Student: The target is a lysophospholipase L1-like esterase from Thermosipho: MVDKNVLVINIPCIGEDLNNELNKKVDEYNKIIHKLCKDYSFKLVDFNFWKKSQLKTNTNKYFIPKKPFKMVLDFIFVRSPKISNIVSKKRNLVPTIDGVHLNDHSARKLAELIKEKISSK

The starting minibinder is: QSKHIRIIVVVLNPEAEEKFKPDTERVREYLLESEYPEEIEIIFAYGLAYDLILEALEEEEENN

The two are predicted to dock like this:
């Protein structure tokens, strides 16, 4: 029996550099997620695909993988929608503020994608 | 007929879960702004995606 109110969001690519080697593992996991959703008829929001579509052919190598002081800044930026969009622009990033955390534009888009999937059929 | 939505957010590890929680809370707020589900459950799944997705679904499979 398929539960039509179950929705799976796959793993968005890490960073905003399309050539980032970390994304090979992400791509492998997303293949598994896609197969499971197909096999069990779960609805899939392919957020990875959307995030990649926001990235141009050029790559931004800005990525904050380190923990110490940047975790405090991320805490602040995520709380303020307007600031998050400004931070993305200043860092020459598009969907994120640091390669991982969503700016407000992207969070709203993800909500739209979810709404579209559960509203159809 | 109430609309429940169970959203399974797949992440690579617990550190990613912590990083994505604020993002998922913003998304929940935006979903609730619409005429849309009365109840939203967000479940994080990580590790091997297959096992985690099944585990999350089994836990939800009716405690009745």
């Amino acid at each position: 029996m398929v539960d039509k109110n179950v929705l799976v969001i796959n793993i968005p690519c890490i960073g905003e550099d399309l050539n980032n080697e970390l994304n090979k593992k992400v791509d492998e996991y997303n293949k598994i997620i896609h197969k499971l959703c197909k096999d069990y008829s779960f609805k899939l929001v392919d957020f990875n695909f959307w995030k990649k579509s926001q990235l141009k052919t050029n790559t931004n190598k800005y990525f904050i993988p380190k923990k110490p002081f940047k975790m405090v800044l991320d805490f602040i930026f995520v709380r303020s929608p307007k600031i998050s969009n400004i931070v993305s622009k200043k860092r020459n990033l598009v969907p994120t503020i640091d390669g991982v955390h969503l700016n407000d534009h992207s969070a709203r888009k993800l909500a739209e994608l979810i709404k579209e999937k559960i509203s159809s059929k | 007929q109430s609309k429940h939505i169970r959203i399974i957010v797949v992440v690579l590890n617990p550190e990613a879960e912590e990083k994505f929680k604020p993002d998922t809370e913003r998304v929940r707020e935006y979903l609730l702004e619409s005429e849309y589900p009365e109840e939203i459950e967000i479940i994080f799944a990580y590790g091997l995606a297959y096992d985690l997705i099944l585990e999350a679904l089994e836990e939800e499979e009716e405690n009745n």

How does it sit?

Tutor: Every structure and outcome here is a computed prediction, not a measurement. The binder's first strand pairs with the backbone of target N5, L7 and I9. Its first helix lies along target A107, A111 and I114, and its second faces target L36, Y40 and F42. Each variant alters the template, meaning the best binder so far.

Student: What happens with L to Q at position 31 and L to V at position 54?

Tutor: The pair is predicted to be very harmful. Binder L31 rests on target A111, I114 and K115, and binder L54 on target Y40. Added polarity and shorter reach may spoil these contacts, but the variant has no reliable pose.

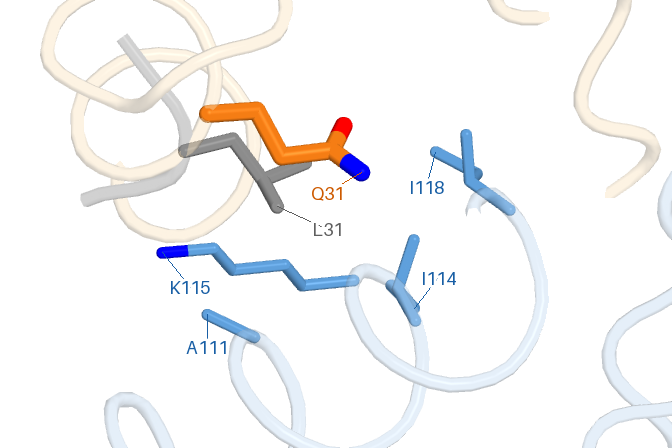
L to Q at position 31, old side chain gray and new orange, with target A111, I114 and K115 in blue. Only one of the repeated predictions is pictured each time, with dashes for its possible hydrogen bonds; some don't hold up in repeat predictions, and the text doesn't count them.

Student: And V to I at position 10, with I to L at position 53?

Tutor: This scores below the template. Binder I10 adds target V8 to its neighbours, while position 53 loses target F42. That loss may outweigh the gain, or the larger strand residue may fit less well.

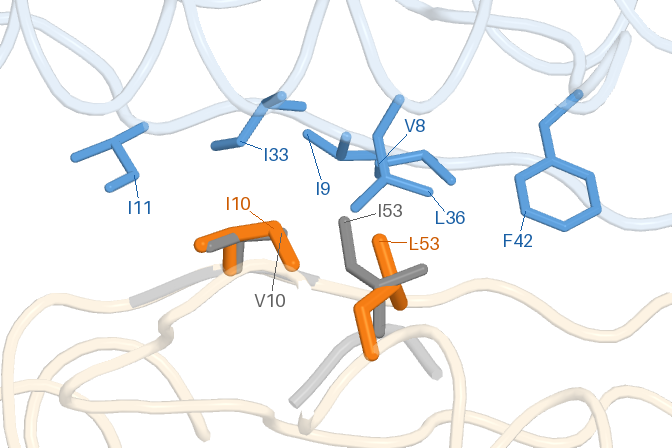
V to I at position 10 and I to L at position 53, with target V8, I11, I33 and F42.

Student: Y to D at position 30, Y to H at position 50 and L to A at position 54?

Tutor: The modelled interaction gets much weaker, with no dependable placement. Binder Y30 hydrogen-bonds to target D104, which aspartate would probably repel. The other swaps shrink side chains that meet target Y40.

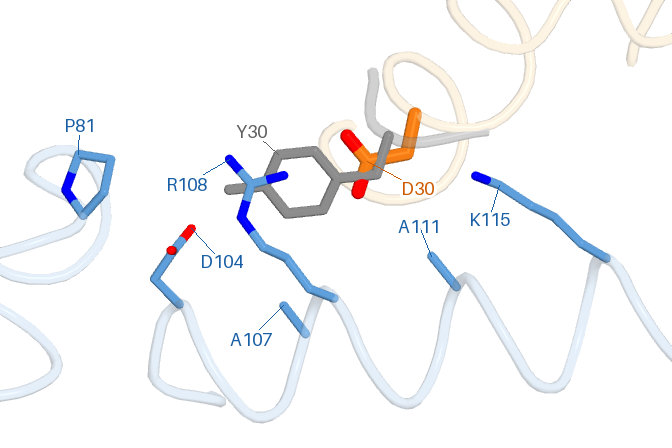
Y to D at position 30, with target D104, A107 and R108.

Student: What about L to K at position 12 and K to R at position 21?

Tutor: They are predicted to be harmful, and the pose is uncertain. Binder K21 has no steady partner, so suspicion falls on position 12, where a charge replaces leucine against target I11 and Y29.

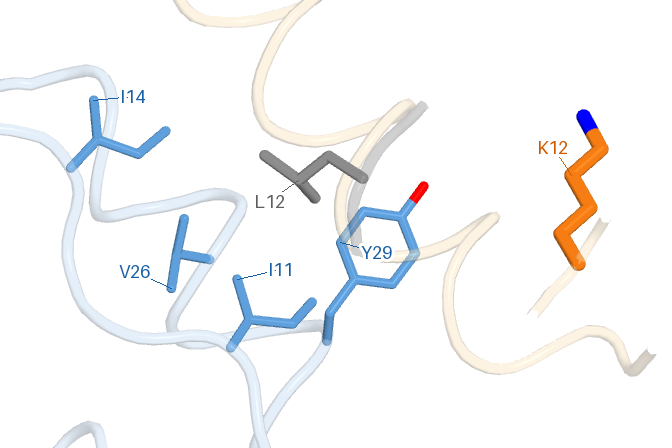
L to K at position 12, overlaid on the earlier pose, with target I11 and Y29.

Student: I to Q at position 5, D to E at position 23 and Y to K at position 50?

Tutor: The variant scores below the template and cannot be placed confidently. The original residues touch target I118, L102 and L36, respectively. Lost hydrophobic surface or a displaced hydrogen bond could be responsible.

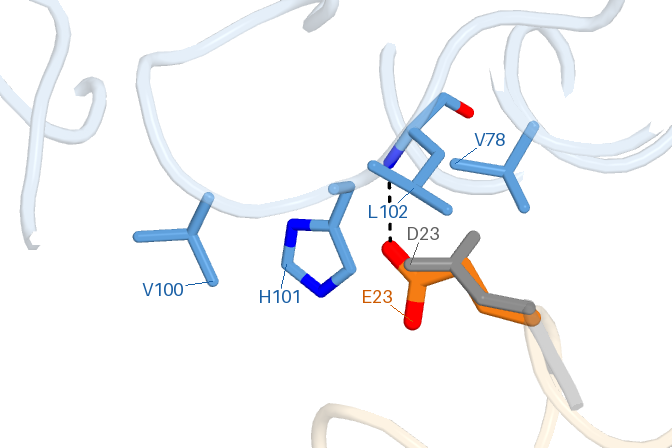
D to E at position 23, with target H101 and L102.

Student: How about I to F at position 8, K to L at position 19 and A to V at position 49?

Tutor: These are predicted to be harmless, without gain, so the template stays. Binder F8 preserves strand pairing and contact with target V6 and V8. Binder L19 keeps target H101 and adds V100, while position 49 has no lasting contact.

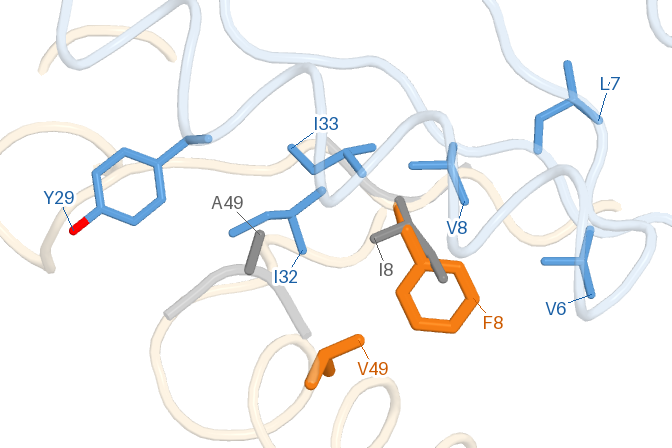
I to F at position 8 and A to V at position 49, with target V6, V8 and I33.

Student: Y to E at position 36 and G to A at position 47?

Tutor: The modelled interaction gets stronger, and this becomes the template. Position 36 moves from target I118 to K115, whose charge may suit glutamate. Alanine's methyl group settles against target Y29, which glycine only grazes. Either could help, although some packing elsewhere disappears.

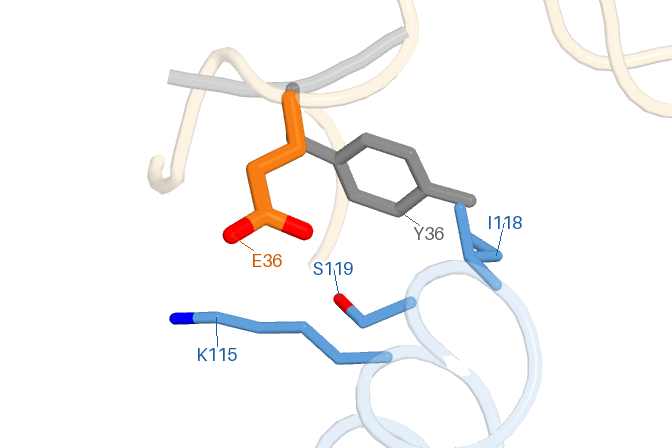
Y to E at position 36, with target K115 and I118.

Student: V to M at position 27, L to M at position 31 and A to W at position 47?

Tutor: This scores far below the template, without a trustworthy pose. Binder V27 and L31 fit around target A111, and binder A47 against target Y29. Longer or bulkier groups may crowd these sites.

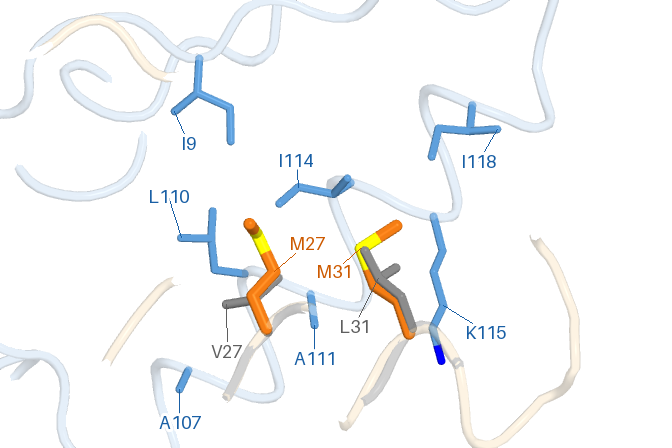
V to M at position 27 and L to M at position 31, with target A107, A111 and I114.

Student: What of I to R at position 8, V to P at position 9 and E to Y at position 36?

Tutor: It scores about level with the template, which stays. Binder Y36 regains target I118, but position 8 loses its strand pairing and packing. The pose differs, and the contacts don't explain the tie.

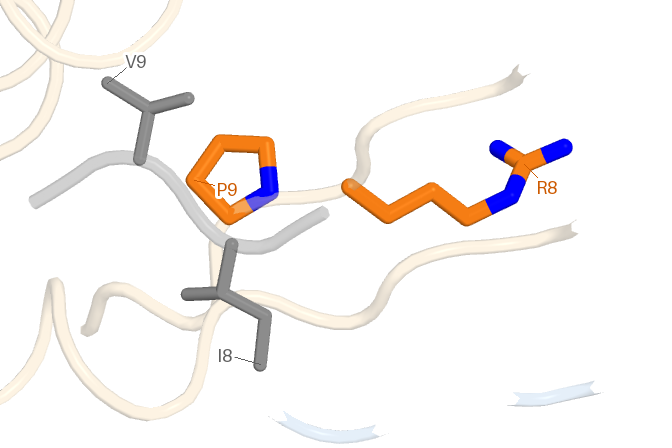
I to R at position 8 and V to P at position 9, with the old binder overlaid on the new pose.

Student: Q to H at position 1, R to F at position 6 and D to W at position 23?

Tutor: Together they are predicted to be very harmful, leaving the placement unresolved. Binder Q1 hydrogen-bonds to target D3, and binder R6 pairs through its backbone. Binder D23 bonds to the backbone of target L102, a role bulky tryptophan probably cannot fill.

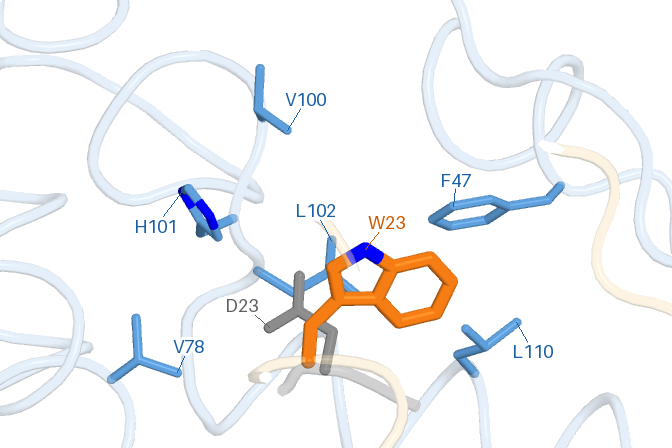
D to W at position 23, with target V100, H101 and L102.

Student: I to E at position 7, Y to H at position 30 and L to G at position 48?

Tutor: The modelled interaction weakens sharply, and no convincing pose emerges. Glutamate would put charge against hydrophobic target I9 and I114, and histidine might miss target D104. Binder L48 has little contact to lose.

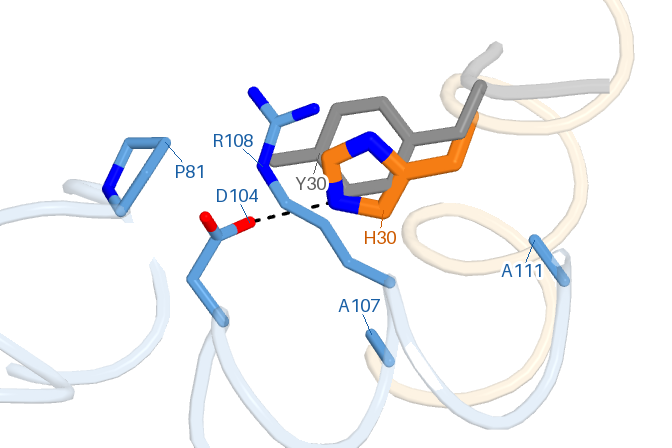
Y to H at position 30, with target D104, A107 and R108.

Student: And K to L at position 19, L to F at position 31 and E to Q at position 33?

Tutor: The variant falls far below the template. Binder L19 keeps its backbone bond to target H101, and position 33 stays unengaged. Binder F31 adds target K115 and I118, but binder V27 loses target A107. Perhaps the ring wedges the helices apart.

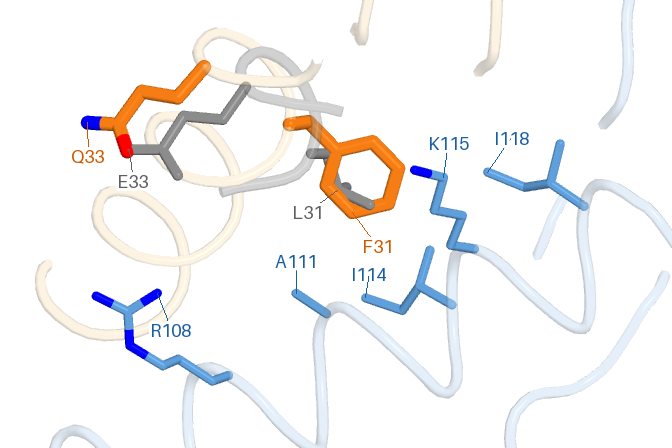
L to F at position 31 and E to Q at position 33, with target A111, K115 and I118.

Student: P to V at position 37, L to F at position 57 and E to S at position 60?

Tutor: The set is predicted to be helpful and joins the template. Position 57 goes from no steady contact to nestling among target V8, L36, C37, Y40 and F42, a plausible home for an aromatic ring. Small binder S60 now meets target V6 and F42, while binder V37 just brushes target I118.

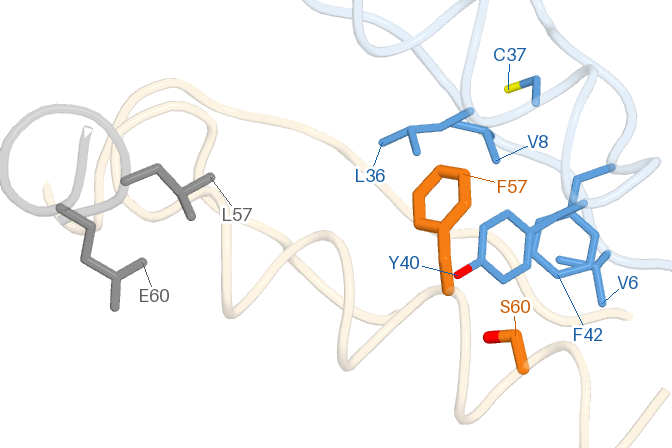
L to F at position 57 and E to S at position 60, with the old binder overlaid on the new pose beside target V6, Y40 and F42.

Student: S to P at position 2, L to D at position 48 and E to A at position 61?

Tutor: This scores above the template and replaces it. Position 2 leaves target N5, position 48 eases off target Y29, and position 61 stays on target Y40. These contacts don't account for the gain.

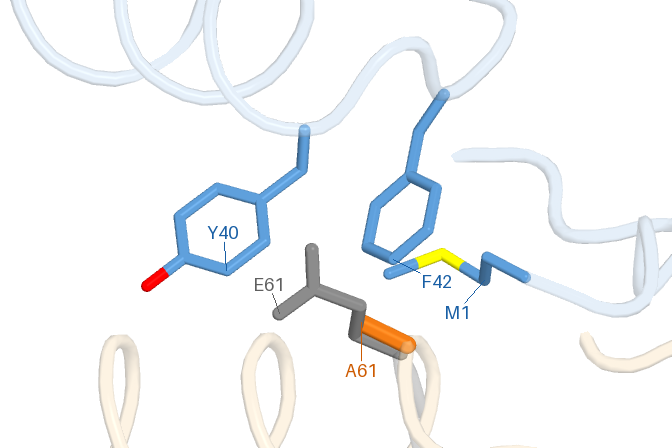
E to A at position 61, with target Y40 and F42.

Student: What about D to S at position 23, V to P at position 37 and I to L at position 53?

Tutor: They are predicted to be harmless but are not kept. Serine preserves the hydrogen bond to target L102, suggesting that a small polar group suffices. Binder L53 leans more on target L36 as binder L54 loses it, and position 37 gives up only a glancing contact.

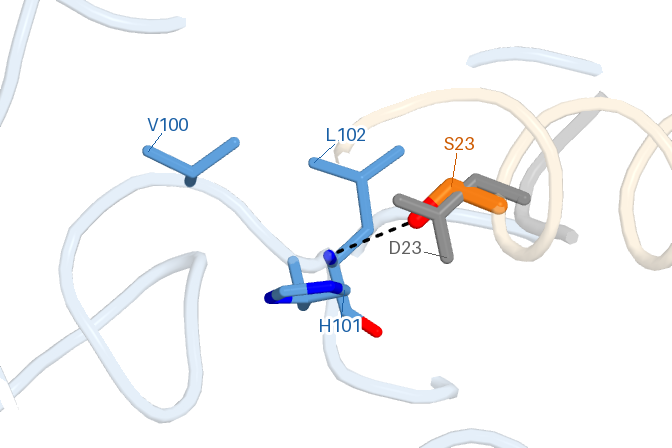
D to S at position 23, with target H101 and L102.

Student: P to S at position 2, F to E at position 57 and S to E at position 60?

Tutor: The modelled interaction gets weaker. Binder S2 recovers target N5, but neither glutamate engages the patch around target F42, which presumably disfavors charge.

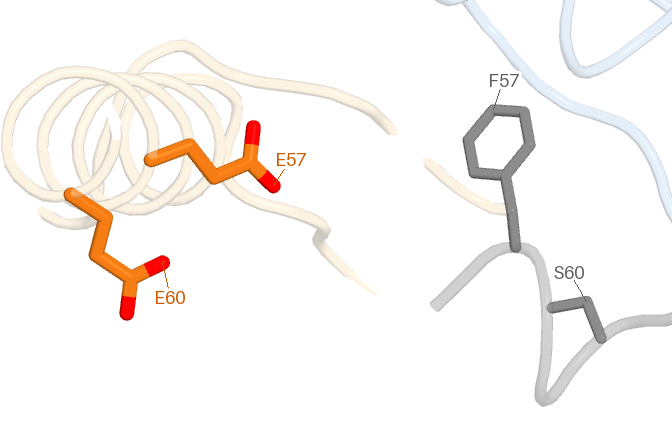
F to E at position 57 and S to E at position 60, with the old binder overlaid on the new pose.

Student: V to P at position 9, V to S at position 11 and F to E at position 57?

Tutor: This scores far below the template. Position 57 again loses its packing. Binder V9 and V11 hardly meet the target, but proline and serine may destabilize their strand.

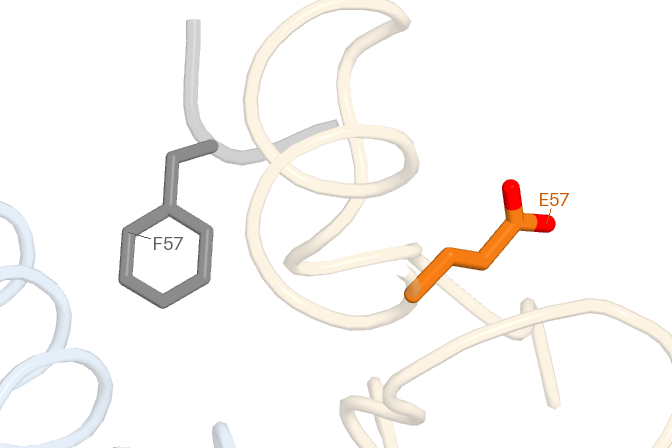
F to E at position 57, with the old binder overlaid on the new pose.

Student: R to S at position 26, A to L at position 47 and D to E at position 48?

Tutor: The combination is predicted to be very harmful. Serine loses arginine's hydrogen bonds to the backbone of target V78 and L102, probably for lack of reach. Binder L47 gains target I11, possibly displacing binder L12 from it, and position 48 makes no steady contact.

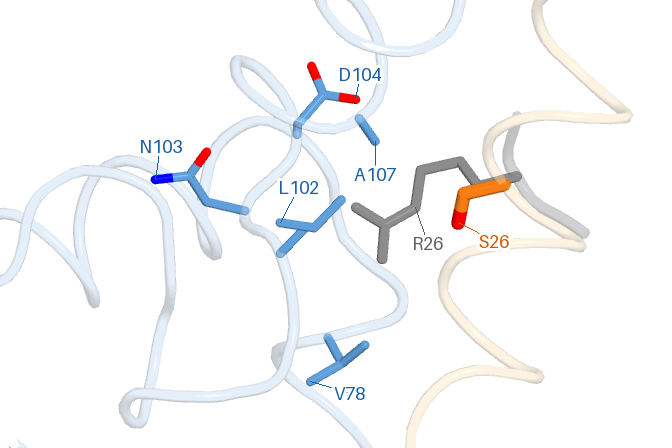
R to S at position 26, with target V78, L102 and A107.

Student: V to Y at position 11, E to L at position 36 and E to D at position 58?

Tutor: It scores below the template. Binder Y11 remains peripheral, binder D58 keeps the bond to target Y40, and binder L36 sits more fully on target K115 and I118. The contacts leave the drop unexplained.

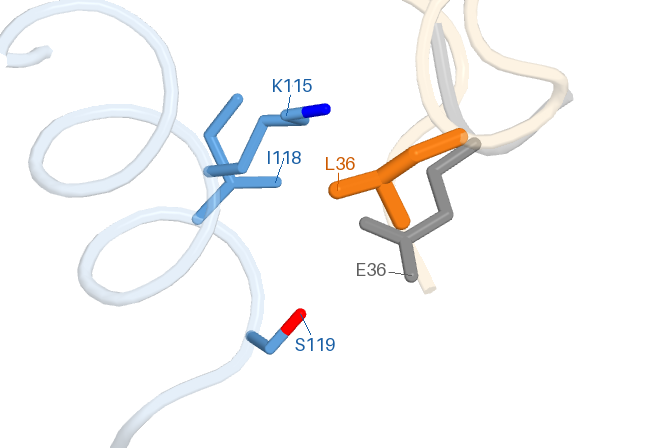
E to L at position 36, with target K115 and I118.

Student: Which design is best overall?

Tutor: The current template, carrying P2, E36, V37, A47, D48, F57, S60 and A61, scores far above the start: QPKHIRIIVVVLNPEAEEKFKPDTERVREYLLESEEVEEIEIIFAYADAYDLILEAFEESAENN

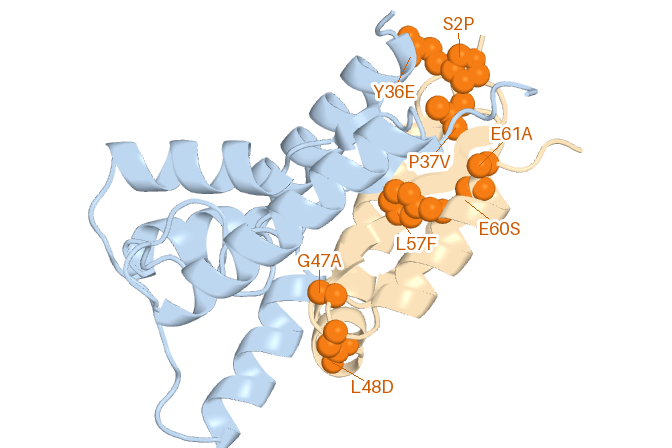
The final complex, target pale blue and binder pale orange, with side chains changed from the start as orange spheres.

Student: What does this target want from a binder?

Tutor: The predictions favor a paired binder strand with hydrophobic residues at positions 5, 7, 8 and 10, followed by L12. On the first helix, they favor a small hydrogen-bonding residue at 23, long R26, aromatic Y30 and compact aliphatic V27 and L31. Elsewhere they favor binder A47 against target Y29, and binder F57 with small S60 near target F42.

They disfavor charge at binder positions 7, 12 and 57, extra bulk at 23, 27, 31 and 47, and shortening at 26 or 30. Because the swaps come in groups, each of these preferences remains an inference.